The starting design was a 94-residue helical minibinder directed at an ATP-cone domain-containing protein from the Microgenomates group. Every structure and binding outcome described here was computed, and none was measured.

Target sequence: MEIQVRKRDGNLEPWSYDKLVAAIGKAGIPVQEAEEIASSVQSWAQQSAVDGNIDSTQIRDKVIEALKSQFPSESRNFETYKKE

Starting binder sequence: SVVEAVRKILKRMPKEEASKSKEEKEAAAELGELVKKHVKANDLEALKAIVRQIKDHAVALYVFLKFFNENVGDNKELKREVTKEFLKSPDLYD

A model of the two together, with the target as the first chain:
Amino acid sequence: MEIQVRKRDGNLEPWSYDKLVAAIGKAGIPVQEAEEIASSVQSWAQQSAVDGNIDSTQIRDKVIEALKSQFPSESRNFETYKKE
Amino acid sequence: SVVEAVRKILKRMPKEEASKSKEEKEAAAELGELVKKHVKANDLEALKAIVRQIKDHAVALYVFLKFFNENVGDNKELKREVTKEFLKSPDLYD
């Protein structure tokens, strides 16, 4: 399923697994773990998209939620990045 | 310098999509080997310089993170400092 990501400015970009892994890994998550989280978030996004679209803020919130269950210390780093 | 090496590599890589051509895949491999070299040398300043050059390039960031994590081992200080450098960069989705 092809999903588009709606950015905060309203522009659409195509879904990118690599971009999601990079976004998670920048918070200090080892790449293997970031890949696992990105896979889970991608599955969720495919189920949650509305008319093929999902908001970038929904992706970020879902990543934070996933990190809290598996990597609680690292979720704090990701929350700080989100605020900026 | 490492900055010049990264700039040359990035000219051959797309910012948002995985490398698909032979040339783009070779550029990705060159970046990975550069990262590995500086991780093995424990060269924090070179690694930070690389991070600053690639901060807007999702594909380059993925390559960096893959090779960094594969080679950094137990070097907790290097992990912490590189993560701090990443956290200065903007959100990839904005």

In the starting model, the binder's fourth helix lay along a target helix, with binder A58, Y62 and L65 covering target D18, K19, V21, A22 and G25. From the fifth helix, binder F86 met target K26, and binder L87 met target N77 and Y81. The binder's tail, positions 89 to 94, ran past target K26 and A23 toward target R8 and R60. Each round applied one or more swaps to the best binder so far, called the parent.

Round 1 changed L to K at position 92, a swap predicted to be tolerated, and the parent was retained. The leucine had rested against target K19, A22, A23 and K26, whereas the lysine only grazed target K82. Elsewhere, binder L61 reached target K26 and binder N69 hydrogen-bonded to the backbone of target V31, which may have offset the losses in the tail.

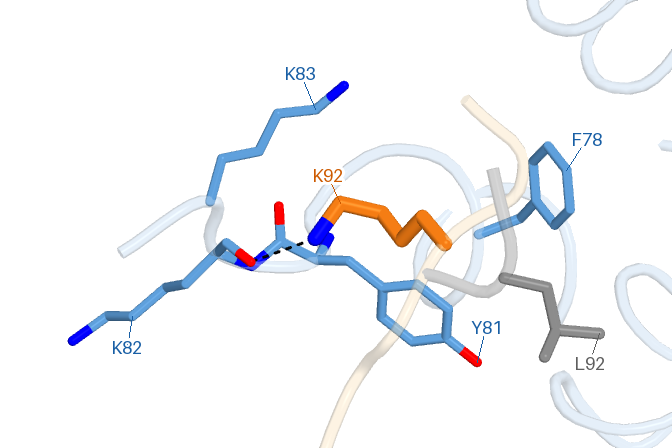
L to K at position 92 is shown near target F78, Y81, K82 and K83, with the old binder laid onto the new pose, the old side chain gray, the new one orange and target residues blue. Only one of the repeated predictions is pictured each time, with dashes for its possible hydrogen bonds; the description keeps to bonds found in a majority of the models.

Round 2 combined A to F at position 18, L to E at position 87 and P to D at position 90, and computed binding went down. In the parent, A18 had skimmed target D18, L87 had leaned on target N77 and Y81, and the P90 backbone had hydrogen-bonded to target K26. The variant could not be placed reliably. Trading a nonpolar contact for a charge at position 87 was one plausible cost, but no swap was isolated.

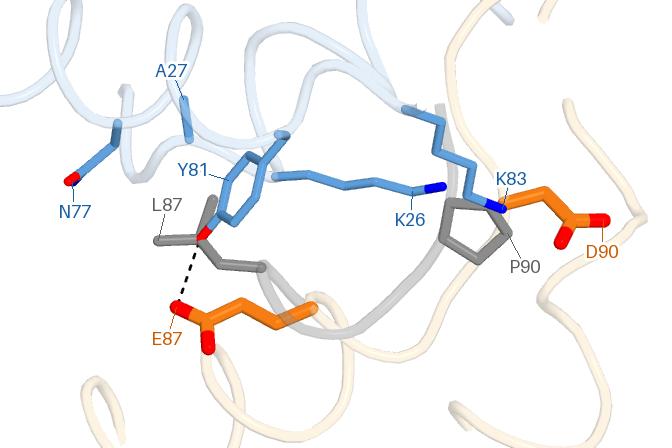
L to E at position 87 and P to D at position 90 appear with target K26, N77 and Y81.

In round 3, A to E at position 58, Y to R at position 62 and Y to S at position 93 were together predicted to be harmful. Binder A58 had touched target K19, Y62 had hydrogen-bonded to target E35, and Y93 had nestled among target V5, K19, L20, A23 and S56. No dependable arrangement emerged afterward. Serine was probably too small to cover that largely nonpolar patch, although any of the swaps could have contributed.

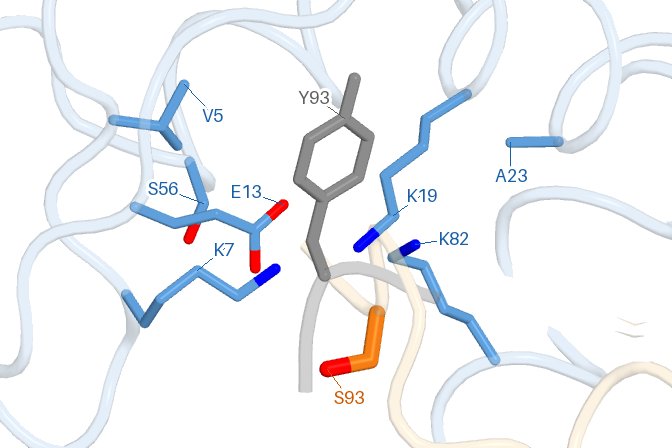
Y to S at position 93 is drawn among target V5, K19, A23 and S56.

Round 4 made the swap D to V at position 91, which was predicted to be damaging. The aspartate had formed a salt bridge with target R60 and a backbone hydrogen bond to target Y81, and the valine variant's position on the target was uncertain. A branched, nonpolar side chain may have been a poor match for this polar stretch of the tail.

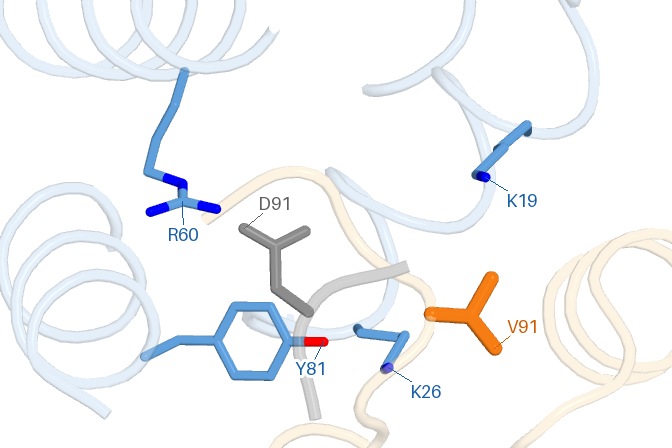
D to V at position 91 is shown near target K26, R60 and Y81, with the variant laid onto the parent's pose.

With L to G at position 92 in round 5, computed binding went down. Glycine removed the side chain that had spanned target K19, A22, A23 and K26, and the model gave no trustworthy complex. Since lysine had been tolerated without those contacts, their loss alone was an unlikely explanation. The added flexibility of glycine may have loosened the tail.

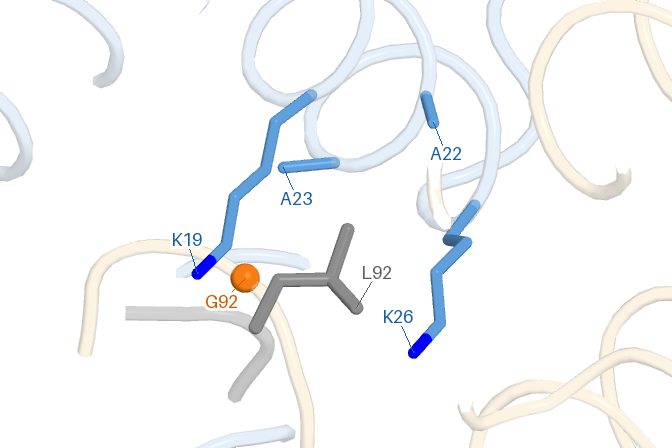
L to G at position 92 appears beside target K19, A22, A23 and K26.

Round 6 introduced S to M at position 89, predicted to be harmless, and the parent stayed in place. The serine's hydrogen bond to target K26 gave way to a glancing contact from methionine, and binder D91 no longer rested on target Y81. That hydrogen bond therefore seemed dispensable in this parent.

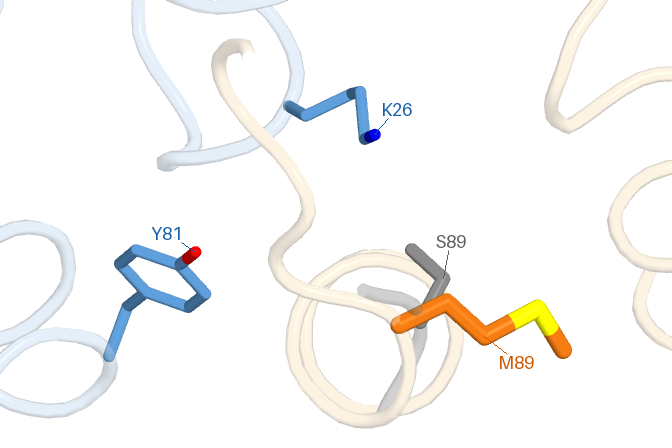
S to M at position 89 is shown with target K26 and Y81.

In round 7, N to H at position 69 left computed binding about level and was not carried forward. The asparagine had brushed target I29, P30 and V31, while the histidine ring settled against target P30. Binder L92 meanwhile lost its contact with target K26, so the gain and the loss may have cancelled.

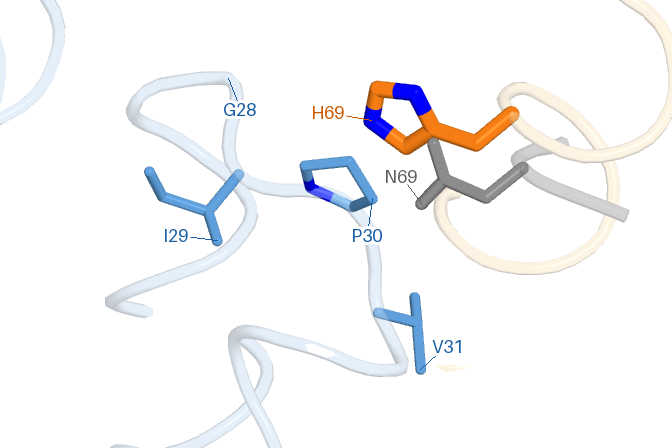
N to H at position 69 is drawn beside target G28, I29, P30 and V31.

Round 8 changed D to P at position 94, and computed binding went up sharply, making this variant the parent. The aspartate had formed salt bridges with target R8 and R60. Proline instead lay against target K7 and made a backbone hydrogen bond to target S56. Farther away, binder Y62 closed in on target E35 and binder N69 bonded to the backbone of target V31. Proline restricts the backbone and may have helped this version of the tail settle, evidently outweighing the lost charge pairs.

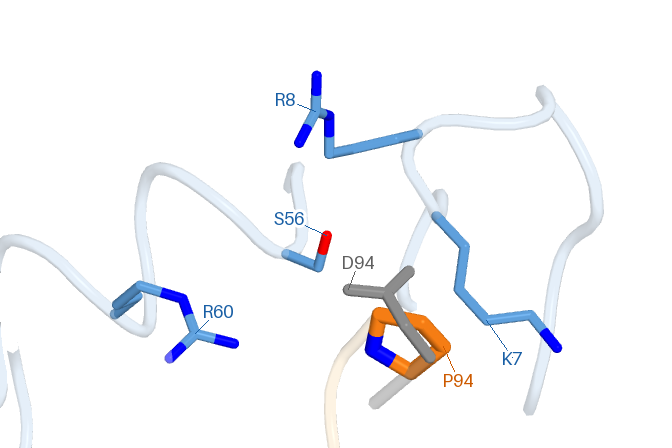
D to P at position 94 appears with target K7, R8, S56 and R60.

Round 9 brought A to Y at position 18, F to W at position 86 and L to T at position 87, a set predicted to be severely damaging. Binder A18 had lain near target D18, F86 against target K26, and L87 against target N77 and Y81. The variant had no reliable placement. Crowding by the larger aromatics or reduced nonpolar contact from threonine could each have been responsible.

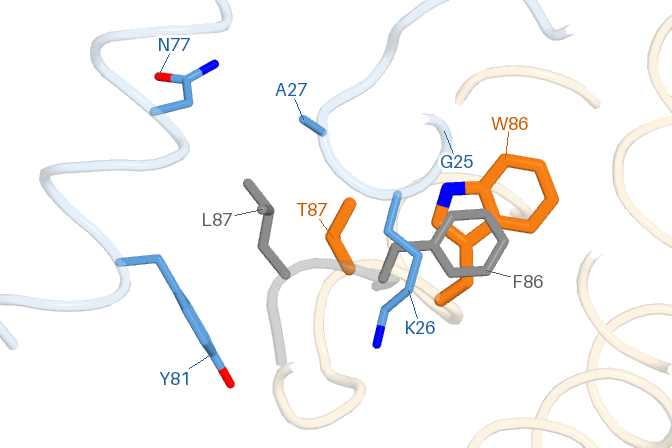
F to W at position 86 and L to T at position 87 are shown near target K26, N77 and Y81.

In round 10, Y to R at position 62 was made alone, and computed binding went down steeply. The tyrosine had contacted target D18, V21, V31 and E35, hydrogen-bonding to the last, and the arginine variant yielded no credible complex. Although the nearby acids might have suited a positive charge, this parent apparently relied on the ring's fit against the two valines.

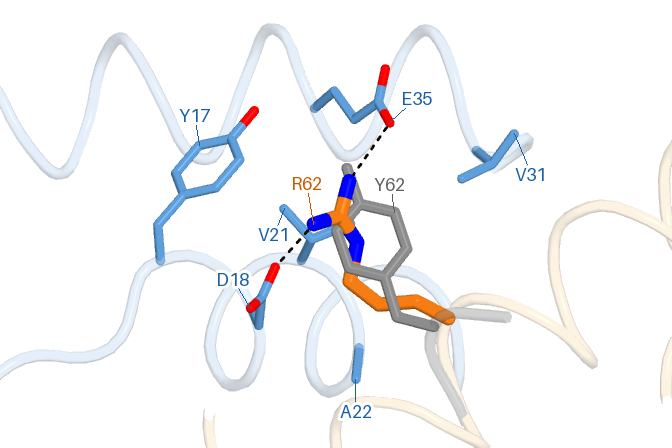
Y to R at position 62 is drawn among target D18, V21, V31 and E35.

Round 11 tested A to E at position 58, which was predicted to be very harmful. The alanine had sat against target K19, and with glutamate the binder could not be positioned with confidence. Opposite charges help only when there is room to pair them, and this spot between the helices probably required a small side chain.

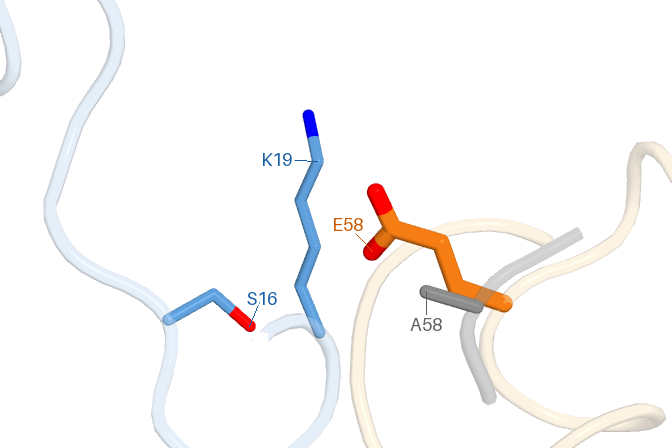
A to E at position 58 appears next to target S16 and K19.

The swap in round 12, K to S at position 55, was predicted to be advantageous and entered the parent. The binder's lysine had made only marginal contact with target K26, whereas the serine engaged it through a backbone hydrogen bond. Removing a long, positively charged side chain plausibly let the target's lysine approach with less repulsion.

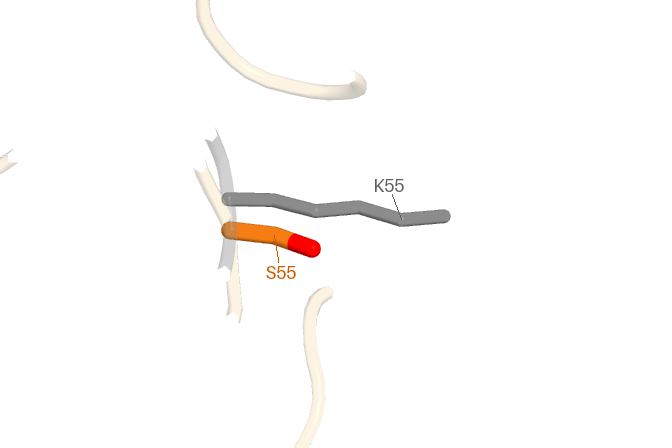
K to S at position 55 is shown with no target residue close enough to be drawn.

Round 13 combined E to D at position 16, L to Q at position 65 and S to I at position 89, and computed binding went down by a wide margin. Binder E16 had formed a salt bridge with target K19, L65 had covered target A22 and G25, and S89 had bonded to target K26. The new contacts could not be determined. A shorter acid might have missed the lysine, or polar glutamine might have suited the small nonpolar patch poorly, but the effects were not separated.

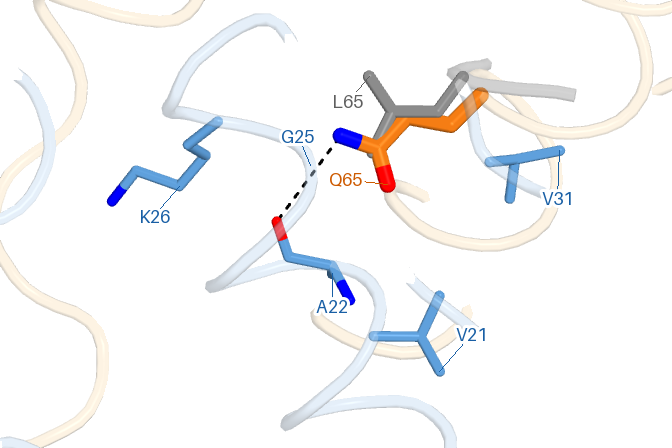
L to Q at position 65 is drawn with target V21, A22, G25 and K26.

In round 14, L to V at position 61, D to N at position 91 and Y to I at position 93 were jointly predicted to be helpful, and all were kept. Valine held on to target A22 but let go of target K26. Binder D91, which by then only grazed target K82, became an asparagine with a backbone hydrogen bond to target K26. Position 93 left target V5, L20 and I59 for target K26, F78 and Y81, while staying on target A23. The backbones of binder F86 and S89 also bonded to target K26, though binder E16 lost its salt bridge. The benefit may have come from rearranging the whole tail.

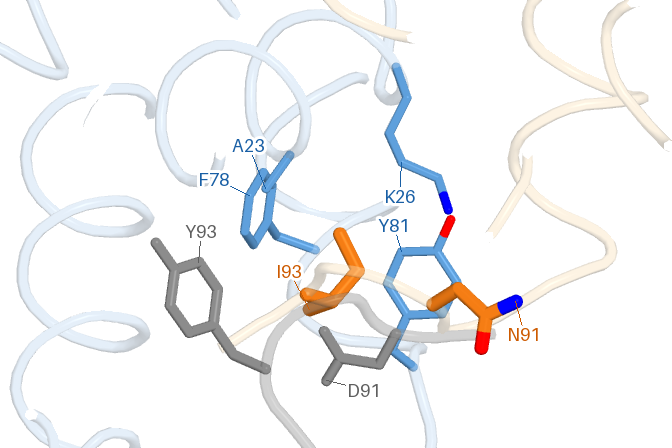
Y to I at position 93 and D to N at position 91 appear near target A23, K26, F78 and Y81, with the old binder laid onto the new pose.

Round 15 applied Y to R at position 62, N to Q at position 69 and P to D at position 94. Computed binding went up, and the variant became the parent. Where tyrosine had hydrogen-bonded to target E35, arginine formed salt bridges with both target D18 and E35. Glutamine kept the bond to the backbone of target V31 and added contact with target P30. Position 94 moved off target I59, R60 and F78 to lie against target R8, with a backbone bond to target K7, and binder E16 regained its salt bridge. Given rounds 8 and 10, the value of positions 62 and 94 appeared to depend on the surrounding sequence, and no single swap could take the credit.

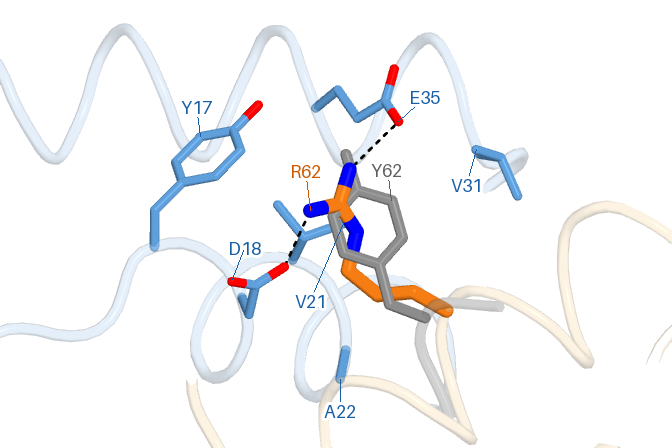
Y to R at position 62 is shown with target D18, V21, A22 and E35.

Round 16 made A to Y at position 18, P to M at position 90 and I to F at position 93, which together were predicted to be damaging. Position 18 lost its backbone hydrogen bond to target D18. Methionine, unlike the peripheral proline, lodged against target A23, A27, F78 and Y81. The isoleucine had occupied target L20, I59, R60 and F78, whereas phenylalanine kept only I59 and turned toward target V5, S16 and K19. Hydrogen bonds from binder S55 and S89 to target K26, and from binder L87 to target K82, were lost, suggesting that the added bulk disturbed the polar contacts.

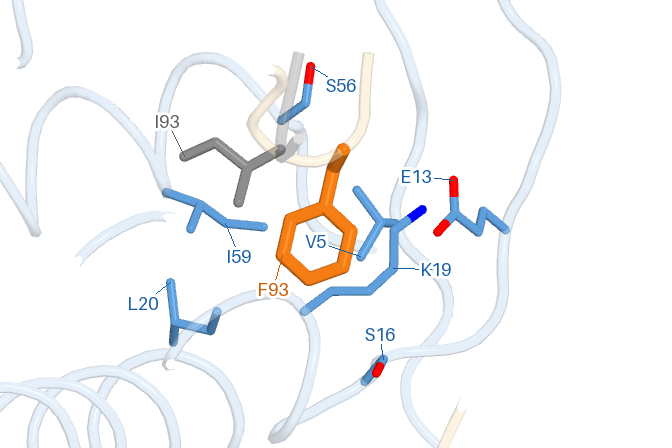
I to F at position 93 is drawn among target V5, S16, K19, L20 and I59.

In round 17, E to H at position 16, S to M at position 55 and K to E at position 88 sent computed binding down. Histidine still touched target K19 but formed no salt bridge. Methionine kept the backbone bond to target K26 while losing the one made by the serine hydroxyl, and position 88 remained at the fringe of target K82. Weaker engagement of target K19 and K26 was a likely cause, though the swaps were not tested separately.

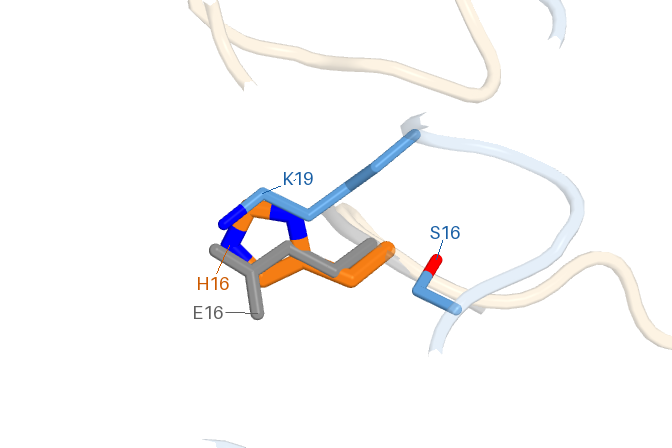
E to H at position 16 appears beside target S16 and K19.

The best design overall came from round 15, and its computed binding was far above that of the start. It carried S55, V61, R62, Q69, N91 and I93, with position 94 returned to aspartate.

Final binder sequence: SVVEAVRKILKRMPKEEASKSKEEKEAAAELGELVKKHVKANDLEALKAIVRQISDHAVAVRVFLKFFQENVGDNKELKREVTKEFLKSPNLID

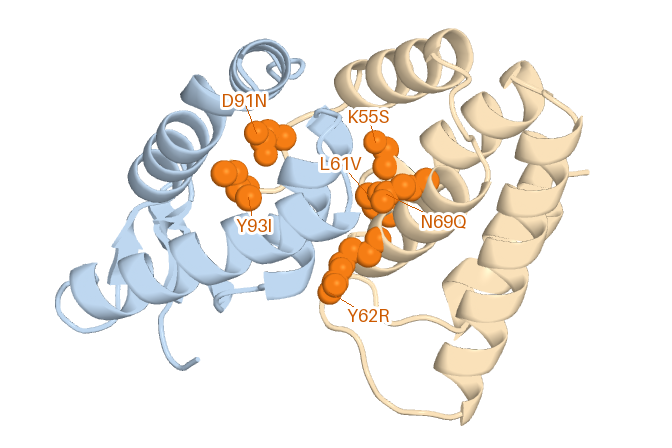
The whole final complex is shown with the target pale blue, the binder pale orange and the side chains that differ from the start as orange spheres.

The predictions favored a binder that laid a closely fitting helix along target D18 to K26, with a small residue at position 58 and aliphatic ones at 61 and 65. Around that core, they favored glutamate at 16 for target K19, serine at 55 for target K26, and an amide at 69 for the backbone of target V31. Position 62 called for a side chain able to cover target V21 and bond to target E35, with arginine serving only alongside other swaps. The favored fifth helix and tail kept nonpolar F86 and L87, a polar residue at 91, and isoleucine at 93 against target L20, I59 and F78, while the choice between proline and aspartate at 94 seemed to depend on context. Single swaps argued against glutamate at 58, valine at 91 and glycine at 92. With less certainty, because the evidence came from grouped swaps, the predictions also disfavored aromatics at 18 and polar replacements at 65, 87 and 93.